# Mutating a nanobody against citrate lyase acyl carrier protein

The target was citrate lyase acyl carrier protein from Enterobacterales, possibly a single domain of it: MTIKKGHAGTLESNDIMIFVEEKSSGFGIQIELSSIVEAQFGNAIRRTLAEEAVKAGFPDIYIKAVDKGALDCTIRARMETAIERAVSAALEER

The starting binder was a 123-residue nanobody (VHH): QVQLQESGGGLVQAGSSLRLACAATGSSGIFDFMGWYRQAPGKQRGMVAIISDDGDENYADSVKGRFTISRDNAKNTVYLQMNSLKPEDTATYYCHALLEIDGGTIWRLYAYWGQGTQVTVSS

In silico complex, binder last:
């Protein structure tokens, strides 16, 4: 059994640092978000992260994100990269 | 208690069409995401198509242009229209749904799965 983990992004302004870990079937999606704009955009950021996970075929996933004001397009790009790295790391470790 | 029930699977020849349906019962709300996954013997389960509660559709590359997902929120049902079927589409197709449930200290979408319906495409 290989646990897929990955990360992307930075803690710089206008970026988001994202960590992902694949979970067992039935877990669903769990998101731990820290964002400088959480009051206004926390739900939108969580929705975007969940959308990318589902689109990539990871319906059971833990996501930890630290957002420093990233645009939606940046959030999507970082999440895609974190997932790609998780998949690549699992394949390399086999 | 949320339950998902698939229907519409079967054995067909290549080039044929099938329409899958998945009806959800026991939900107090509209699912944030509904969709279809499939698993062939010896392979991992993979996403086929998803549709959000606001109608955004996403497809696996292997089915784009051939499969169409839709949902009827009044019936709590998601559909998958599968056209130009190929032997490579042979799999068990699982209905999947994600629903946010209030009351947790950590934000979470809860996962629900159907039991699966077999689609077999012969050449």
């Amino acid at each position: 059994m290989t646990i897929k983990k990955g990360h992307a992004g930075t803690l710089e302004s206008n970026d988001i640092m994202i960590f992902v870990e694949e979970k067992s079937s039935g877990f669903g999606i769990q998101i731990e978000l820290s964002s400088i704009v959480e009051a206004q955009f926390g739900n939108a950021i969580r929705r975007t992260l969940a959308e990318e996970a589902v689109k990539a075929g990871f319906p059971d996933i833990y996501i930890k994100a630290v957002d420093k004001g990233a645009l939606d397009c940046t959030i999507r790009a970082r999440m895609e990269t974190a997932i790609e790295r998780a998949v690549s790391a699992a394949l390399e470790e086999r | 208690q949320v339950q998902l029930q698939e229907s519409g699977g079967g054995l067909v020849q290549a080039g044929s069409s099938l329409r899958l349906a998945c009806a959800a019962t026991g939900s107090s709300g509209i699912f944030d995401f509904m969709g279809w996954y499939r698993q062939a013997p010896g392979k991992q389960r993979g996403m086929v198509a998803i549709i959000s509660d606001d109608g955004d559709e996403n497809y696996a590359d292997s089915v784009k242009g051939r499969f169409t997902i839709s949902r009827d929120n009044a019936k709590n049902t998601v559909y998958l229209q599968m056209n130009s079927l190929k032997p490579e589409d042979t799999a068990t197709y699982y209905c999947h749904a994600l629903l946010e449930i209030d009351g947790g200290t950590i934000w979470r979408l809860y996962a629900y799965w159907g039991q699966g319906t077999q689609v077999t495409v012969s050449s």

The site comprised a helical face of the target (R46, R47, A50, E51, V54, K55), a strand (I29 to I31) and adjoining loops (G26 to G28, G57 to D60). The nanobody's CDR3 ran along the strand, while CDR1 and CDR2 faced the helix. Residues are numbered sequentially along each chain, not by an antibody scheme.

Nothing was tested at the bench: all structures and effects on binding were computed. Each mutant was compared with the parent sequence, the best design up to that point.

## L98K

Binder L98, in CDR3, packed against target I29. With lysine there, the nanobody was predicted to bind much worse. No reliable pose emerged, probably because a charged amine is costly to bury against a hydrophobic side chain.

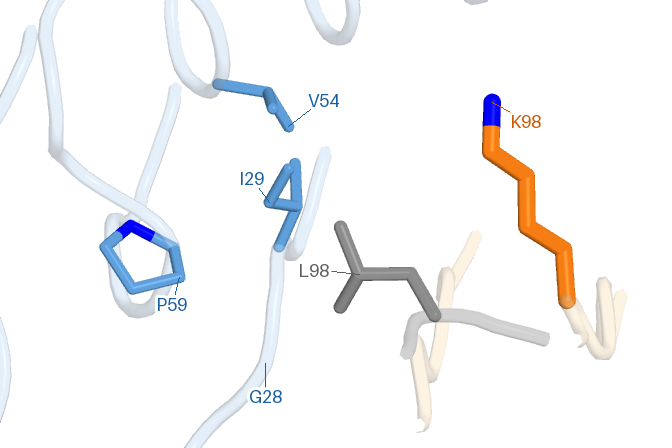
L98K near target G28, I29, V54 and P59, with the old side chain in gray, the new one in orange and target residues in blue. Throughout, dashed lines are the polar contacts of just the one model drawn; the text follows the consensus of the predictions, so the two can differ.

## F33S/D54T

Binder F33, in CDR1, lay against target R47, A50 and E51, and binder D54, in CDR2, formed a salt bridge with R47. The double mutant was a poorer predicted binder. S33 only grazed E51, and T54 only grazed R47. The pose shifted, and binder I50 moved from target V54 to E51. Losing either the ring or the charge could have been responsible.

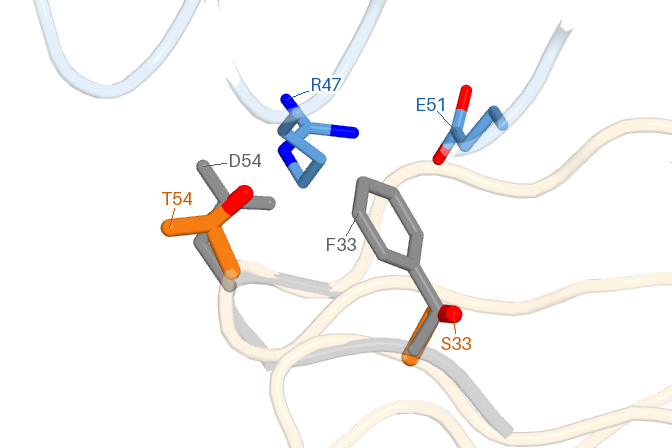
F33S/D54T beside target R47 and E51, with the old binder laid onto the new pose.

## L98P

Proline replaced the binder leucine that touched target I29. Predicted binding was far worse, and the complex could not be modelled with confidence. Proline has less reach than leucine and lacks a backbone NH, so it may have disturbed both the packing and the base of CDR3.

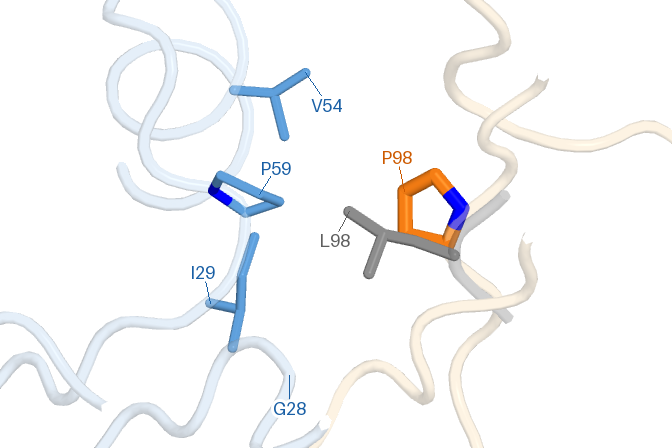
L98P with target G28, I29, V54 and P59.

## L98R

The same contact between binder L98 and target I29 was exchanged for arginine, giving a much poorer predicted binder. Its placement on the target was uncertain. Like lysine, arginine presumably brought charge into a nonpolar patch.

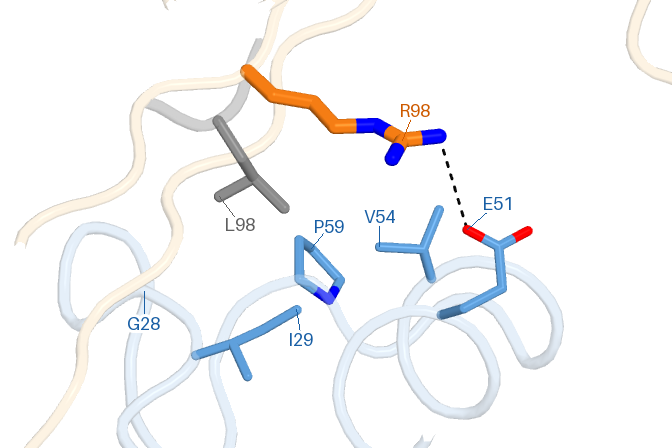
L98R with target G28, I29, E51, V54 and P59.

## R108N

Binder R108, in CDR3, hydrogen-bonded to the backbone of target F27 and packed against F27 and Q30. The asparagine mutant was predicted to bind worse and had no dependable pose. A short polar side chain may offer too little nonpolar surface here, and asparagine is also a weak strand former.

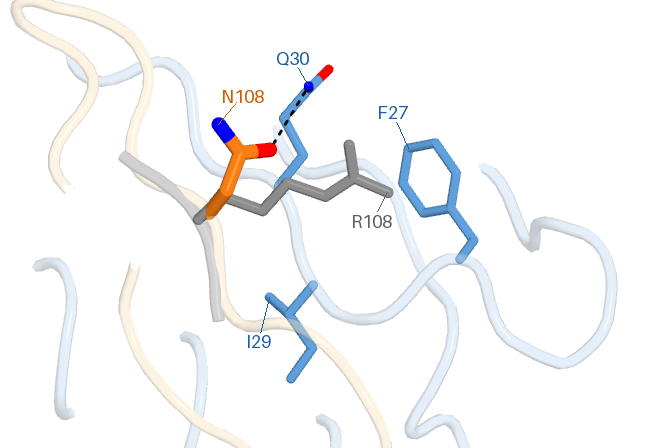
R108N beside target F27, I29 and Q30.

## L98F

Phenylalanine took the place of binder L98 opposite target I29. This mutant was a poorer predicted binder, though less severely so than the other mutants at 98. Its pose was also unresolved. The ring preserved hydrophobicity but was perhaps too bulky or too flat for the space.

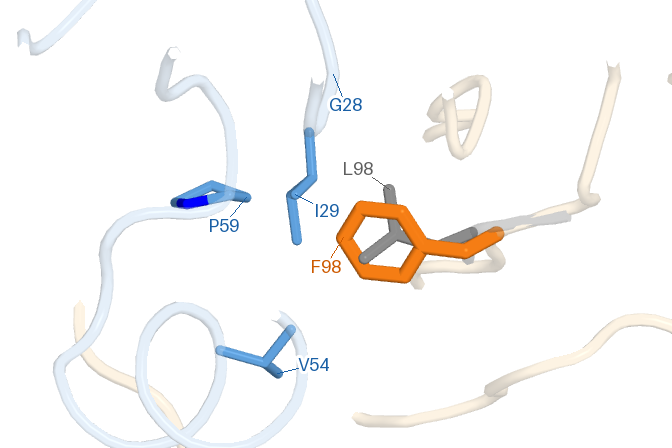
L98F with target G28, I29, V54 and P59.

## L109I

Binder L109, in CDR3, made a backbone-to-backbone hydrogen bond with target I29 and packed against it. Its isomer, isoleucine, was predicted to bind far worse. No trustworthy complex was obtained. Moving the branch next to the backbone may have crowded the paired strands or spoiled the side-chain fit.

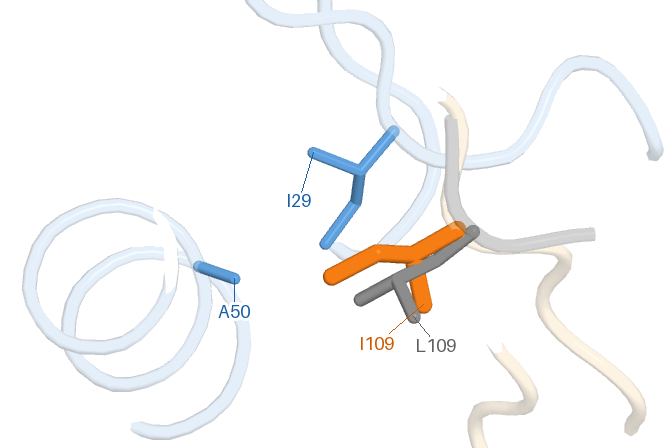
L109I near target I29 and A50.

## A111P

Binder A111, late in CDR3, touched target G26. The proline mutant was a better predicted binder and became the parent sequence. P111 rested against target G26, F27 and G28. Glycines leave their backbone exposed, which likely gave the proline ring a surface to lie on, and proline may also have stiffened CDR3.

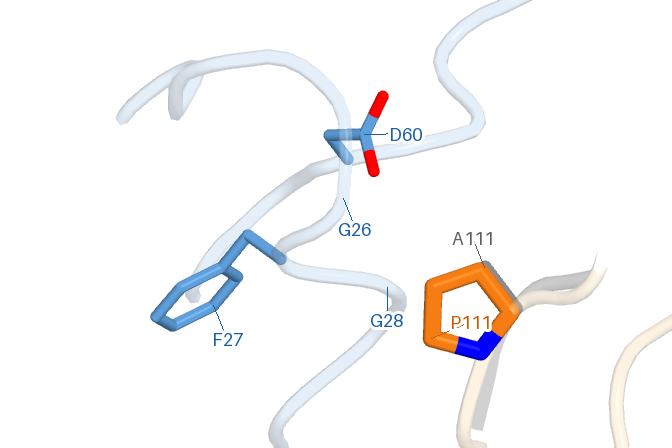
A111P with target G26, F27, G28 and D60.

## N58E/W107I

Binder N58, in CDR2, packed against target K55. Binder W107, in CDR3, shared a backbone hydrogen bond with target I31 and contacted I31, R46 and A50. Together, the mutations made a much poorer predicted binder.

E58 still touched K55 but formed no salt bridge. I107 kept the backbone bond and packed only against R46. Reduced packing could have contributed, as could extra negative charge on a CDR2 already close to target E51, but the two mutations were not separated.

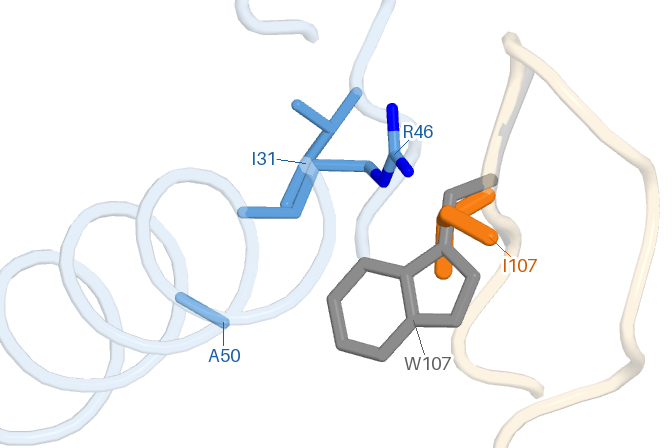
W107I, one mutation of the pair, with target I31, R46 and A50.

## W107Y

Binder W107, which bridged target I31 and the helix residues R46 and A50, was changed to tyrosine. The mutant was predicted to bind better and was carried forward, along with P111. Y107 retained the backbone bond and the packing on I31 and R46, but no longer reached A50. The contacts did not explain the gain, although a smaller ring may have fitted more easily between strand and helix.

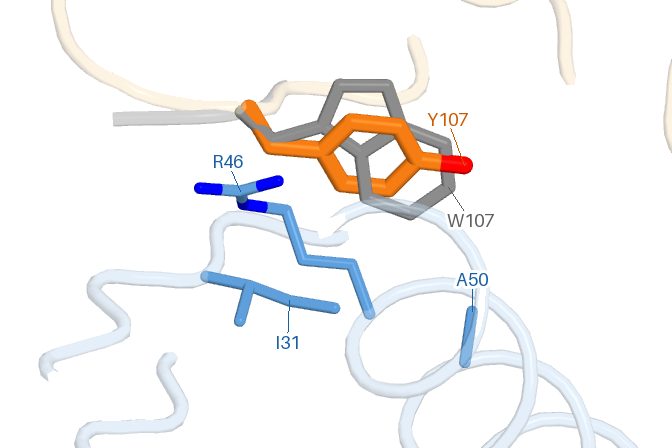
W107Y with target I31, R46 and A50.

## D53E

Binder D53, in CDR2, formed a salt bridge with target R47. Lengthening it to glutamate gave a poorer predicted binder. The salt bridge survived, but binder F33 lost contact with R47. The longer acid may have held the arginine in a position less suited to packing against the ring.

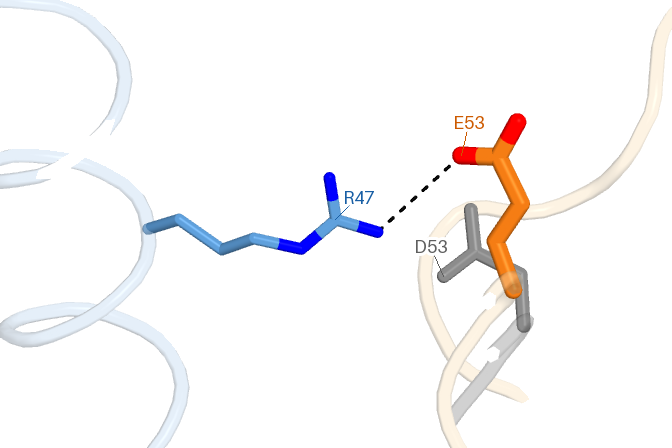
D53E beside target R47.

## F33W

In the parent sequence, binder F33 now spanned target R47, A50, E51 and V54. With tryptophan, the nanobody was predicted to bind worse. W33 touched only E51 and V54, and binder L98 lost target I29, although binder I50 gained K55. The larger ring probably sat poorly on the helix and displaced neighbouring contacts.

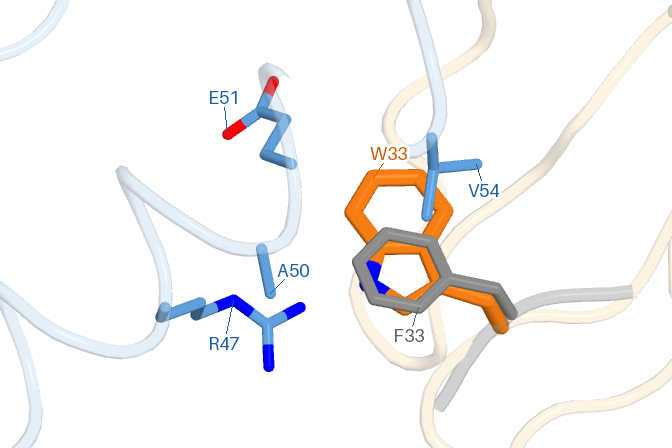
F33W with target R47, A50, E51 and V54.

## Y107T

Binder Y107 paired with the backbone of target I31 and packed against I31 and R46. Threonine left predicted binding about the same, and the parent sequence was retained.

T107 kept only the backbone bond, but its neighbours rearranged. Binder T105 gained a hydrogen bond to target R46, and binder I106 moved from target Q30 and E32 to R46 and R47. These contacts may have compensated for the missing ring, which suggests that an aromatic residue was not essential at 107.

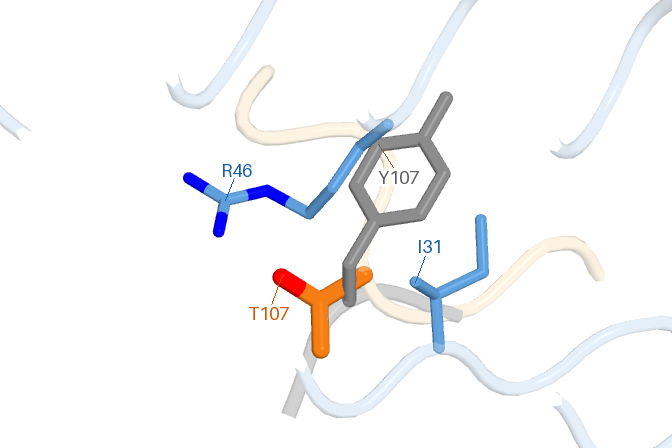
Y107T beside target I31 and R46.

## L98R/P111E

Binder L98 contacted target I29, and binder P111 covered target G26 to G28. Putting charged residues at both positions produced a far poorer predicted binder. The mutant could not be placed reliably. L98R had been highly unfavorable alone and could account for the result, leaving the effect of P111E unknown.

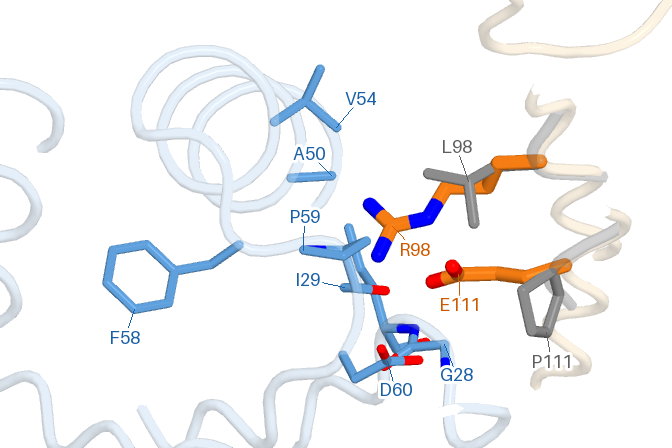
L98R/P111E laid onto the earlier design's pose, with target G28, I29, A50, V54, F58, P59 and D60.

## F33M

Methionine replaced the binder ring that lay across target R47, A50, E51 and V54. The mutant was predicted to bind much worse. M33 reached only A50 and E51, and binder L98 again lost target I29. New contacts between binder Y37 and target V54 did not make up the difference. A flexible chain apparently could not stand in for a broad, rigid ring.

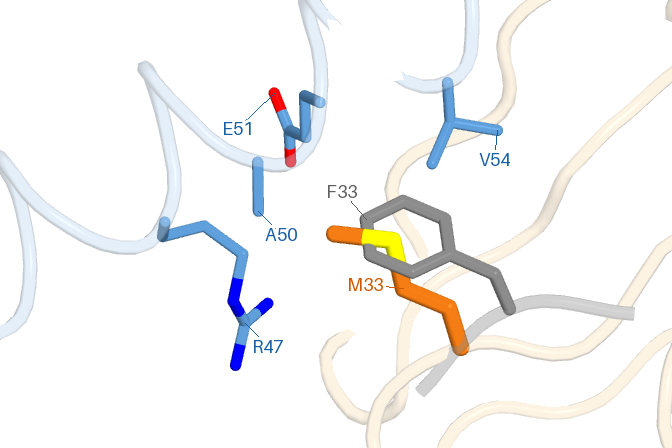
F33M with target R47, A50, E51 and V54.

## F33Y/N58H

Binder F33 covered the target helix from R47 to V54, and binder N58 touched target K55. The double mutant was neither a clearly better nor a clearly poorer predicted binder, and it was not adopted. Y33 packed only against V54, while H58 kept K55 and gained packing and a hydrogen bond with target E51. A gain at 58 may have offset a loss at 33, but neither mutation was examined alone.

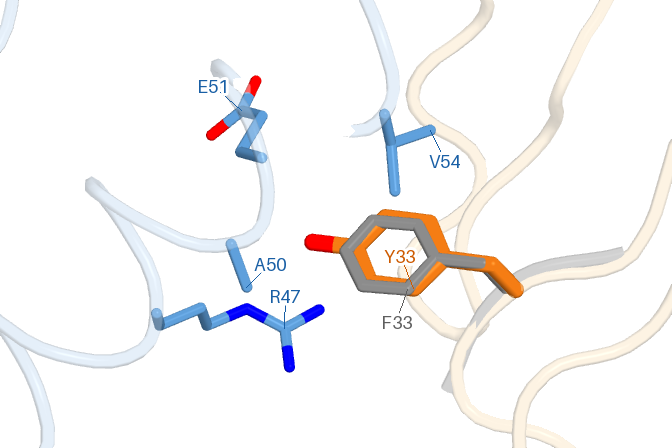
F33Y, one mutation of the pair, with target R47, A50, E51 and V54.

## D53W/L109V

Binder D53 supplied a salt bridge to target R47, and binder L109 lay along target I29 through both backbone and side chain. This pair of mutations was predicted to bind far worse, with no credible pose. Tryptophan removed a complementary charge and valine shortened a hydrophobic contact, and either might have been damaging.

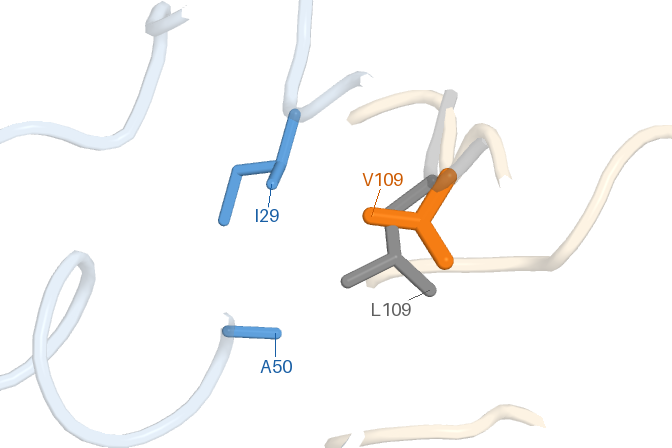
L109V, from the D53W/L109V mutant, near target I29 and A50.

## L109V

Binder L109, the partner of target I29, was next changed to valine alone. The result was a much poorer predicted binder whose pose remained uncertain. L109V was therefore sufficient for a large loss without D53W. Valine and isoleucine both branch at the β-carbon, suggesting that this position needed the shape of leucine as well as its hydrophobicity.

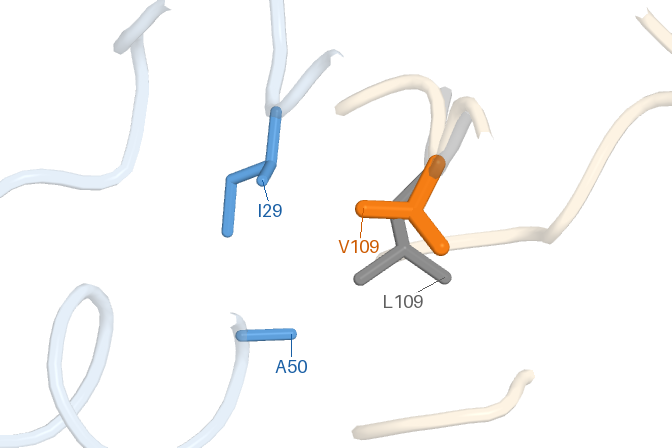
The single mutation L109V near target I29 and A50.

## T105G/R108V

Binder T105, in CDR3, had no consistent target contact, and by this stage binder R108 only brushed target G26, F27, I29 and Q30. The double mutant was predicted to bind better and replaced the parent sequence.

G105 also made no consistent contact, whereas V108 packed against Q30. Valine is nonpolar and favors strands, which could explain its contrast with asparagine, though that was tried in an earlier parent. Glycine may also have eased the CDR3 turn, so the gain could not be assigned to either mutation.

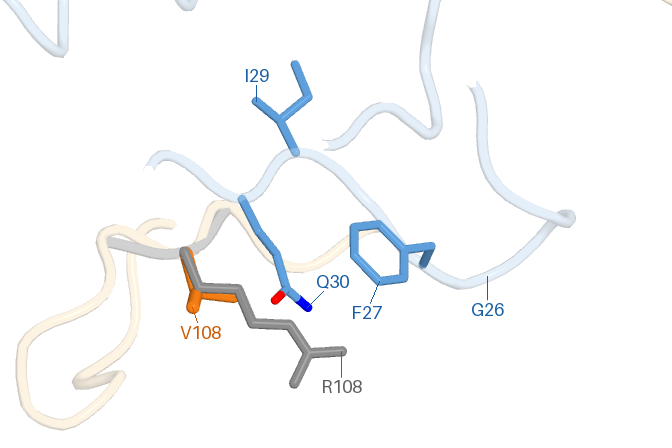
R108V, one mutation of the pair, with target G26, F27, I29 and Q30.

## Final design

The best design overall carried T105G/W107Y/R108V/A111P, all in CDR3. It was a far better predicted binder than the starting nanobody, and its interface was modelled with confidence.

Its sequence was: QVQLQESGGGLVQAGSSLRLACAATGSSGIFDFMGWYRQAPGKQRGMVAIISDDGDENYADSVKGRFTISRDNAKNTVYLQMNSLKPEDTATYYCHALLEIDGGGIYVLYPYWGQGTQVTVSS

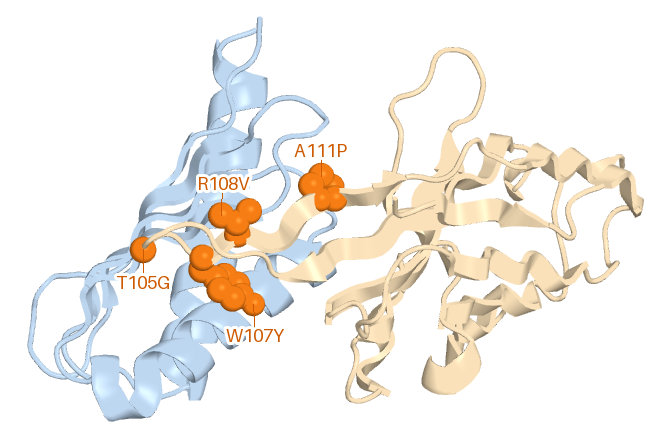
The final complex, with the target in pale blue, the binder in pale orange and side chains that differ from the start as orange spheres.

## What the predictions favored

Along the target strand, the predictions favored a CDR3 whose residues 107 and 109 paired with the backbone of target I31 and I29. Leucines at binder 98 and 109 packed against I29, and every replacement was predicted to bind worse. Charge, proline or phenylalanine at 98 and β-branching at 109 were the changes to avoid.

Proline at binder 111 suited the glycine-rich target loop. At binder 107, tyrosine was preferred to tryptophan, and threonine did about as well as tyrosine. Valine at binder 108, opposite target Q30, was favored in combination with glycine at 105, whereas asparagine at 108 was disfavored.

On the helix, the predictions preferred phenylalanine at binder 33 to tryptophan or methionine. Binder D53 and D54 formed salt bridges with target R47, and aspartate was better than glutamate at 53. Binder D54 and D56 remained near the like charge of target E51, so further acids there warrant caution. Framework residues completed the modelled interface, with binder Y37 and W113 on target P59 and binder M47 on target G57, but these were never mutated.